Design review of a minibinder against a PadR family transcriptional regulator

The target is a PadR family transcriptional regulator, or possibly one domain of it. Its binding site combines a helical surface rich in tyrosines and basic side chains with nearby loops that present a tryptophan and a methionine.

Target sequence: MKQRGRPVSSQIRQNIVEILYFLGKGYGYDIYKHYVGIFPKVTMRSIYYHLRKGVELGEFEIEKVEKEKGDYSWGEMAEKVYYRLGRSASPKGDARVKKAVKDAKA

Starting design, a helical minibinder of 79 residues: NEEEKERKISLIDEELKEMEKTFGEAYVDYLATQIFGAIDEDEDWQKEIAEKLEEVKKIFEGDKEEFEKHMNKILKILQ

A model of the two together, with the target as the first chain:
Amino acid sequence: MKQRGRPVSSQIRQNIVEILYFLGKGYGYDIYKHYVGIFPKVTMRSIYYHLRKGVELGEFEIEKVEKEKGDYSWGEMAEKVYYRLGRSASPKGDARVKKAVKDAKA
Amino acid sequence: NEEEKERKISLIDEELKEMEKTFGEAYVDYLATQIFGAIDEDEDWQKEIAEKLEEVKKIFEGDKEEFEKHMNKILKILQ
């Protein structure tokens, strides 16, 4: 039987796991916008905190930071930190999340 | 105390979302990453956010008037 890791503040982080499972990868603000459209609202701080925690626990991995092409009014190209599921993630395949992520892409 | 912290953080969230209209999603993500990504849950969270905002102000090269309008609102929330 597959052994699961212990959850710590796990519901918000598990919700992020589900979002990333269907999204593939995303940066923090993108994940935040999906989250508050699906689940009871949390702060941006909560999302960024749990992304960092998930990387520490192996539930998420940071893709290499790359320059984003764009015309930004503030002068510098933004560097986006993208997250994807890591080896410790246990996505359930929540149908509600699947539908919501697919609808946002449409 | 926890209620006031949540209220202040929610107000900062709203201001960052408002900045999307002028500066775009990528900049909102950059700011949120800078001010929230490294901050632990502790009693000095207001000071840490303010310090990160001052660091961002030093490297900002865009429309300073609009940028500082938003930064001043966030700094006021932190007081």

All structures and outcomes here come from computation, and none has been measured.

In the starting model, the binder's first helix lies against target Thr43, Met44 and Arg45. Its second helix runs from target Tyr27 and Tyr29 past Tyr48 to Arg52, and a later binder loop reaches target Trp74. Each trial is compared with the reference, the best design so far, which at first is the starting design.

When E6K + V28R is introduced in trial 1, the complex is predicted to be far weaker. Binder Glu6, on the first helix, only grazes target Thr43, while Val28, on the second, rests against target Tyr29. The variant has no reliable pose from which to read new contacts. A long, charged arginine may fit poorly where valine meets the ring, and both mutations add positive charge near a basic site, but their effects cannot be separated.

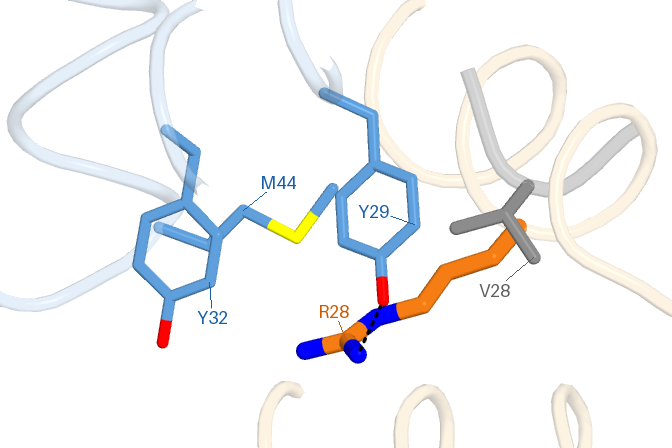
V28R beside target Tyr29, Tyr32 and Met44, with the old side chain in gray, the new one in orange and target residues in blue. Dashes in these pictures mark polar contacts in a single prediction; only those that persist from model to model count as bonds in the text.

Following D29H + E61R in trial 2, the modelled complex is less stable. Binder Asp29, on the second helix, sits against target Tyr27 and Tyr29 and hydrogen bonds to target Tyr48 and the backbone of Gly28 and Tyr29. Histidine keeps the bonds to Gly28 and Tyr48 but trades Tyr29 for the backbone of target Val81. In the binder loop, Arg61 meets target Gly75. The altered backbone bonding is a plausible cause, although this pair does not isolate it.

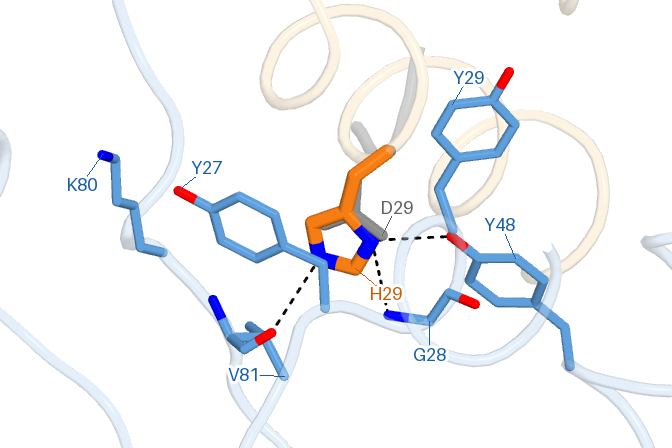
D29H among target Tyr27, Gly28, Tyr29, Tyr48 and Val81.

In trial 3, the predicted effect of L16K + E41L on binding is a large reduction. In the reference, binder Leu16 on the first helix leans on target Met44, and Glu41 on the second skims target Arg45 and Tyr49. The variant cannot be placed with confidence. Putting a charge at a hydrophobic position and removing an acid near an arginine could each contribute.

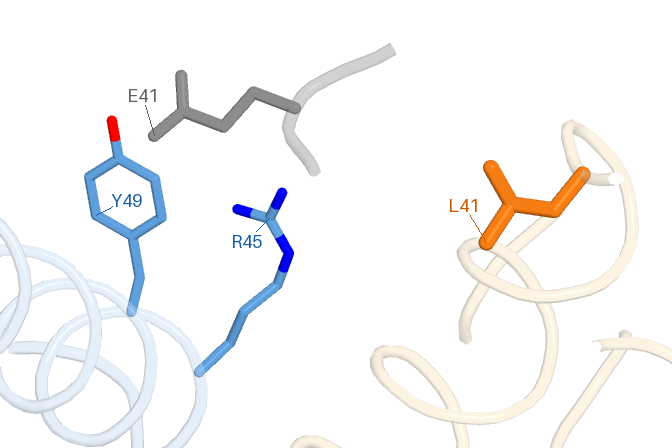
E41L laid onto the earlier design's pose, near target Arg45 and Tyr49.

After Y27L + D29V in trial 4, the computed affinity is much lower. Binder Tyr27, on the second helix, contacts target Trp74 in the reference, and no dependable arrangement emerges for the variant. A valine side chain cannot make the hydrogen bonds of binder Asp29, a likely liability, though the loss of the aromatic ring may add to it.

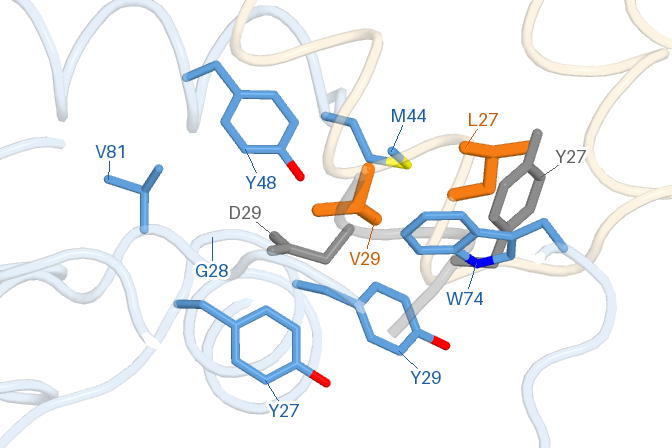
Y27L + D29V with target Tyr27, Gly28, Tyr29, Tyr48 and Trp74.

Trial 5 brings D13E. It is predicted to help binding. On the binder's first helix, Asp13 contacts target Thr43 and Met44 and hydrogen bonds to the Met44 backbone. Glutamate keeps these contacts and also reaches the backbone of target Arg45, so its extra methylene may position the carboxylate better. Binder Glu6 gains a salt bridge to that arginine, while binder Leu16 eases away from Met44. This variant becomes the reference.

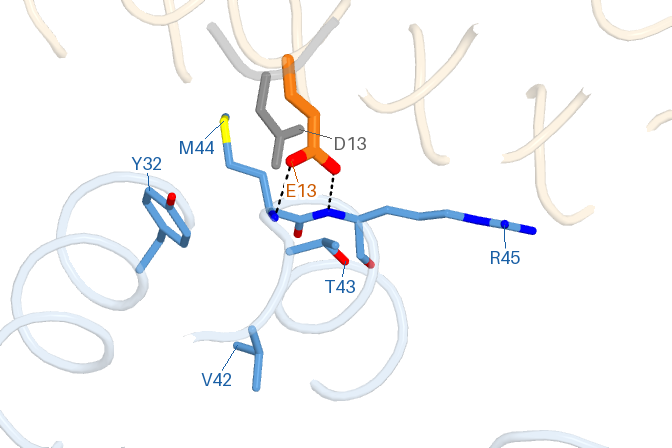
D13E beside target Thr43, Met44 and Arg45.

When K17R is introduced in trial 6, predicted binding is essentially no different. Binder Lys17, on the first helix, hydrogen bonds to target Tyr32 and lies against both Tyr32 and Met44. Arginine preserves the bond and the methionine contact, suggesting that either long, basic side chain serves. The reference keeps lysine.

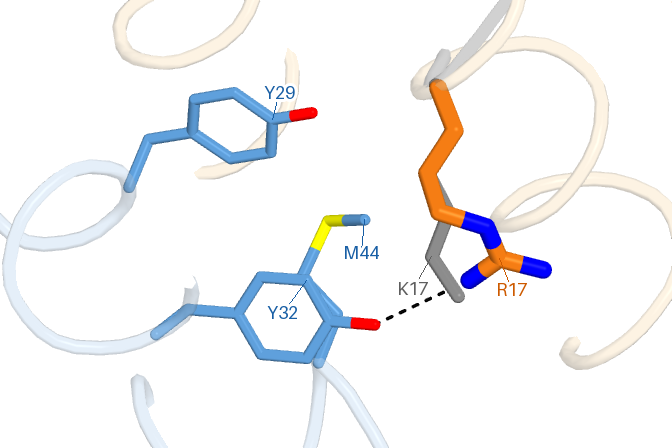
K17R near target Tyr29, Tyr32 and Met44.

Following F36L in trial 7, the modelled complex is about equally stable. Binder Phe36, on the second helix, spans target Met44, Arg45 and Tyr48, whereas leucine here touches only Met44. A smaller hydrophobic group appears sufficient, but it brings no gain and is not adopted.

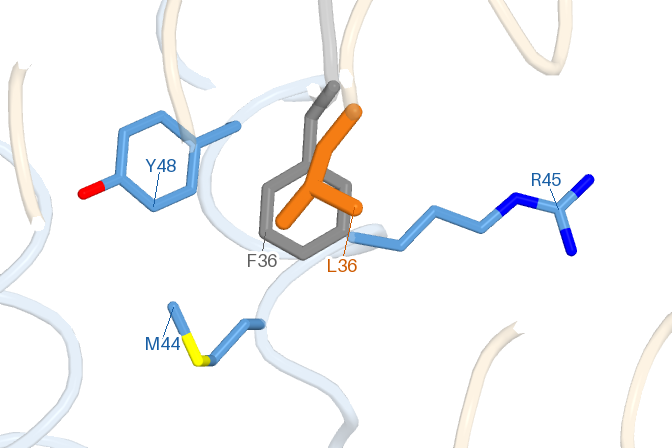
F36L facing target Met44, Arg45 and Tyr48.

The effect of L16R in trial 8, judged against the reference, is a large reduction in predicted binding. Binder Leu16 now only brushes target Met44, and the variant has no trustworthy pose, so direct contacts do not explain the size of the loss. Leucine may support the packing of the binder's own helices, or a positive charge may be poorly accommodated there.

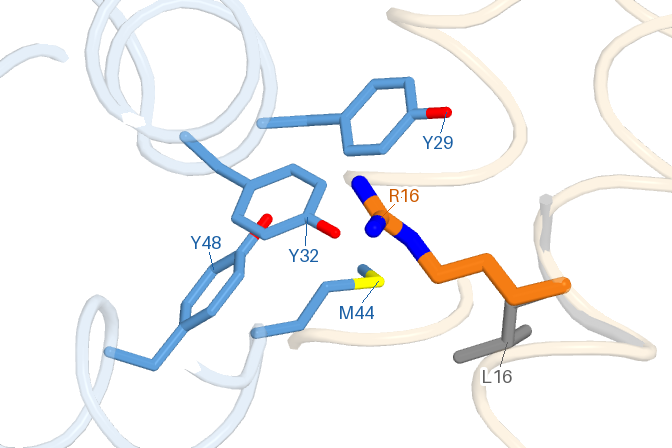
L16R laid onto the earlier design's pose, with target Tyr29, Tyr32, Met44 and Tyr48.

After K17R + V28I in trial 9, the expected affinity is about the same. Binder Arg17 stays against target Met44, this time without the bond to Tyr32, and binder Ile28 meets target Tyr29 as valine does. The latter position seems to have room for a slightly larger hydrophobic group. Neither mutation is kept.

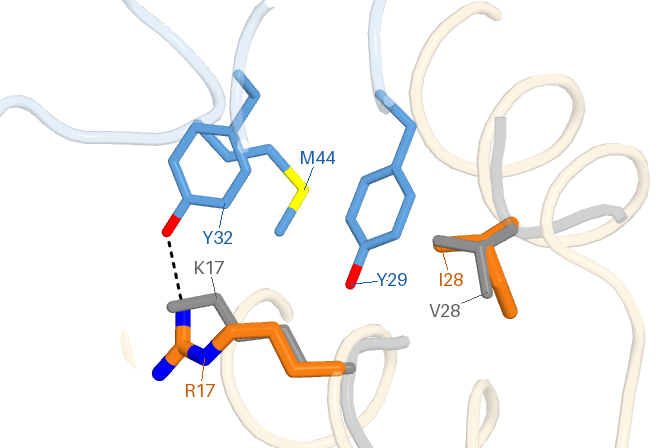
K17R + V28I beside target Tyr29, Tyr32 and Met44.

Trial 10 takes D29H on its own. It is predicted to hurt binding. Histidine again gives up target Tyr29 and bonds to the Val81 backbone, and binder Glu25 again loses its hydrogen bond to target Tyr27. This mutation therefore carries a cost without E61R. A compact carboxylate probably suits the target backbone at Gly28 and Tyr29 better than a bulkier ring does.

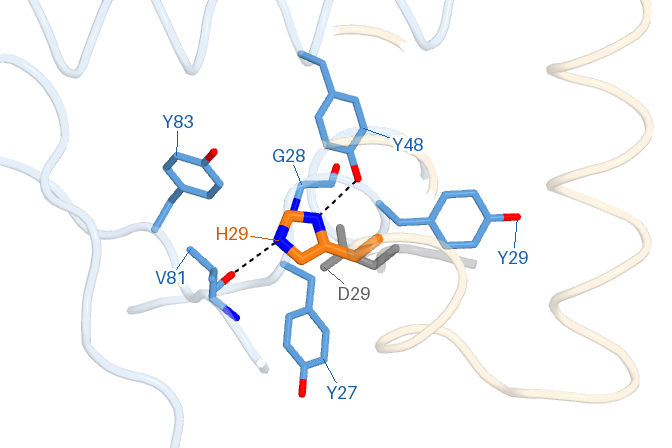
D29H with target Tyr27, Gly28, Tyr29, Tyr48 and Val81.

When L16K is introduced alone in trial 11, the complex is predicted to be far weaker. Leucine's light touch on target Met44 gives way to a model with no well-defined placement, so L16K could account for trial 3 by itself. Lysine and arginine behave alike here, which supports the inference that binder position 16 needs a nonpolar side chain.

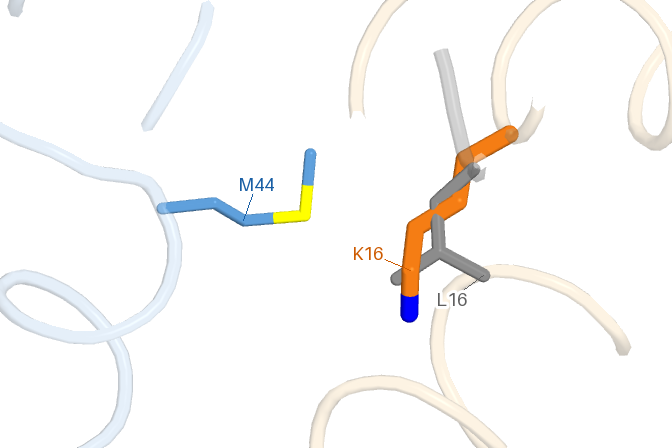
L16K next to target Met44.

Following Y27K + F36L in trial 12, the computed stability of the complex is about unchanged. Binder Tyr27 has no persistent target contact in this reference, while lysine lies against target Trp74, a reasonable partner for a long cationic side chain. Binder Leu36 retains target Met44 and Tyr48 but not Arg45. The pair is not carried forward.

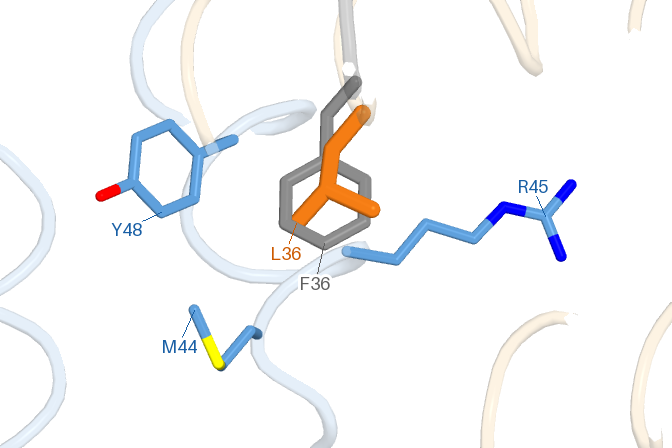
F36L alongside target Met44, Arg45 and Tyr48.

In trial 13, the predicted effect of F23E on binding is roughly neutral. Neither side chain at this position on the binder's first helix engages the target consistently, which may be why such a large chemical change is tolerated. Phenylalanine stays.

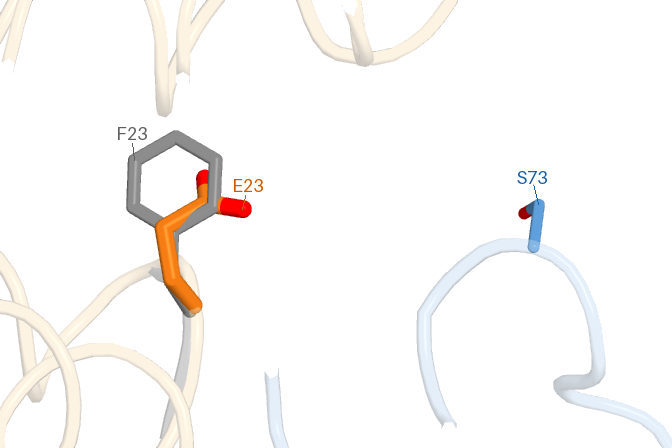
F23E with target Ser73.

After G37K + D63Q in trial 14, the predicted affinity is higher. Binder Gly37, on the second helix, hardly reaches target Arg52, whereas lysine lies against it. Since both are positive, any benefit presumably comes from lysine's hydrocarbon stem, or from a steadier helix once glycine is replaced. Binder loop position 63 has no lasting target contact before or after, and binder Tyr30 shifts from target Ala78 to Met77. The credit cannot be divided between the mutations, and both join D13E in the new reference.

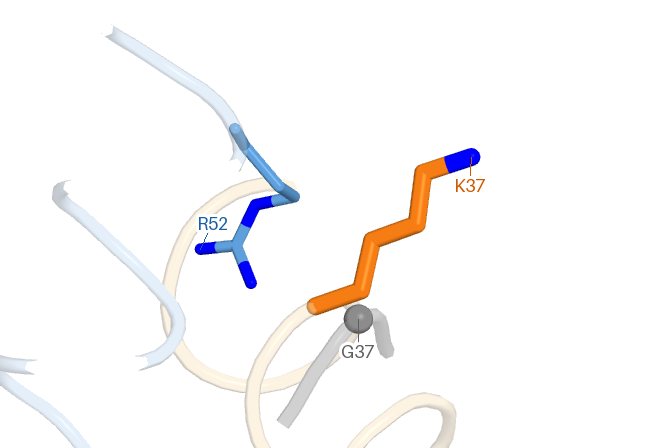
G37K beside target Arg52.

Trial 15 turns to D29L. It is predicted to hurt binding severely. Leucine resembles aspartate in shape, but its side chain cannot hydrogen bond to target Tyr48 or the backbone of Gly28 and Tyr29, and the variant finds no convincing pose. This suggests that the polar bonds of binder Asp29 matter more than its contact with the surrounding rings.

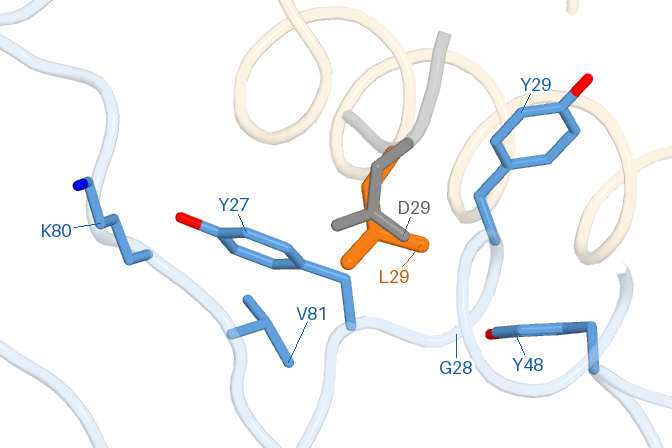
D29L among target Tyr27, Gly28, Tyr29 and Tyr48.

When Y27K + F36L is introduced into the updated reference in trial 16, modelled binding is much the same. Binder Tyr27 now touches target Trp74 and Met77, and lysine keeps only Trp74. Binder Leu36 covers target Met44, Arg45 and Tyr48 as phenylalanine does. Neither binder ring appears essential, and the reference stands.

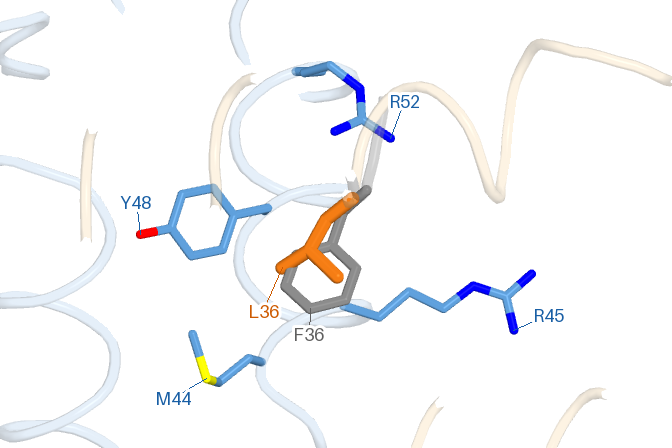
F36L with target Met44, Arg45, Tyr48 and Arg52.

Following D40P in trial 17, the modelled complex is far less stable. Binder Asp40, on the second helix, forms salt bridges with target Arg45 and Arg52. Proline loses them and keeps only a glancing contact with Arg52, and binder Lys37 also comes away from that arginine. Lost charge pairing and distortion of the helix by proline may both contribute.

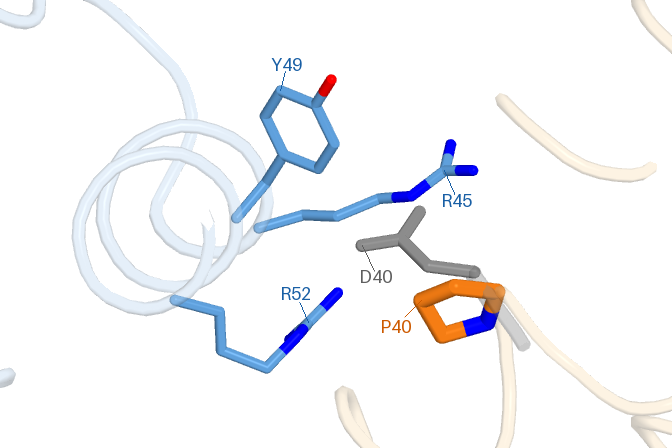
D40P near target Arg45, Tyr49 and Arg52.

In trial 18, the effect of F36L alone on computed binding is about neutral. Leucine again reaches target Met44, Arg45 and Tyr48, consistent with a position that needs hydrophobic bulk but no particular ring. Binder Phe36 is retained.

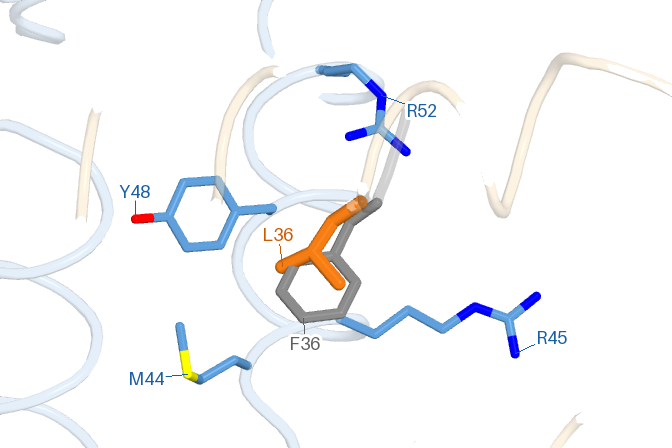
F36L beside target Met44, Arg45, Tyr48 and Arg52.

After D29Q + K37Q in trial 19, the predicted affinity is much lower. Binder Gln29 still bonds to target Tyr48 and the Gly28 backbone, but loses its packing and backbone bond with target Tyr29. Binder Gln37 keeps lysine's contact with target Arg52. The resemblance to D29H points toward position 29, although K37Q may share responsibility.

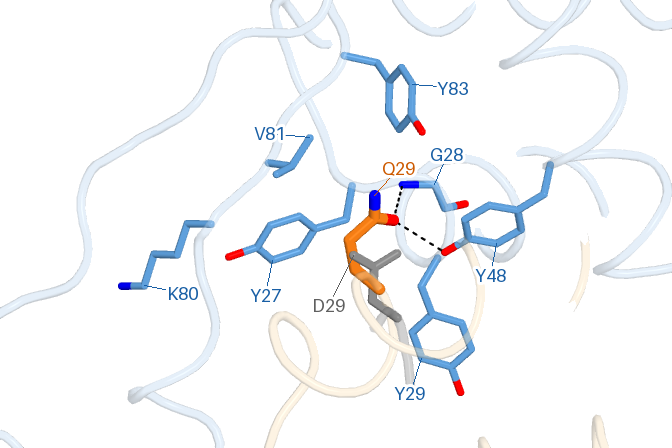
D29Q among target Tyr27, Gly28, Tyr29 and Tyr48.

The best design overall is the one from trial 14, which carries D13E + G37K + D63Q. It is predicted to bind far better than the starting design, and its interface is modelled with confidence.

Final sequence: NEEEKERKISLIEEELKEMEKTFGEAYVDYLATQIFKAIDEDEDWQKEIAEKLEEVKKIFEGQKEEFEKHMNKILKILQ

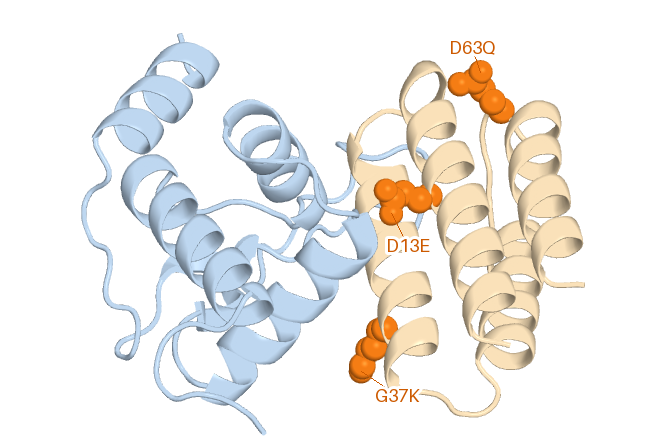
The whole final complex, with the target in pale blue, the binder in pale orange and the side chains of D13E + G37K + D63Q as orange spheres.

Against this target, the predictions favor well-placed acidic side chains. Binder Asp29 is the clearest case, bonding to target Tyr48 and the backbone of Gly28 and Tyr29, and every variant that replaces it fares worse. Binder Asp40 pairs with target Arg45 and Arg52. At binder position 13, glutamate is preferred to aspartate beside target Thr43 and Met44, although its added bond to the Arg45 backbone is absent from the final model. Binder Glu20 and Glu25 pair with target Lys33, but their importance is untested.

Around these acids, the predictions favor keeping binder Leu16, a branched hydrophobic residue at position 28 against target Tyr29, and phenylalanine or leucine at position 36 against target Met44. Binder Lys37 and Gln63 are favored as a pair. The binder tolerates arginine at 17, glutamate at 23 and, alongside F36L, lysine at 27, all without gain. The changes to avoid are replacing its Asp29, placing a basic residue at 16, putting proline at 40, and combining lysine at 6 with arginine at 28.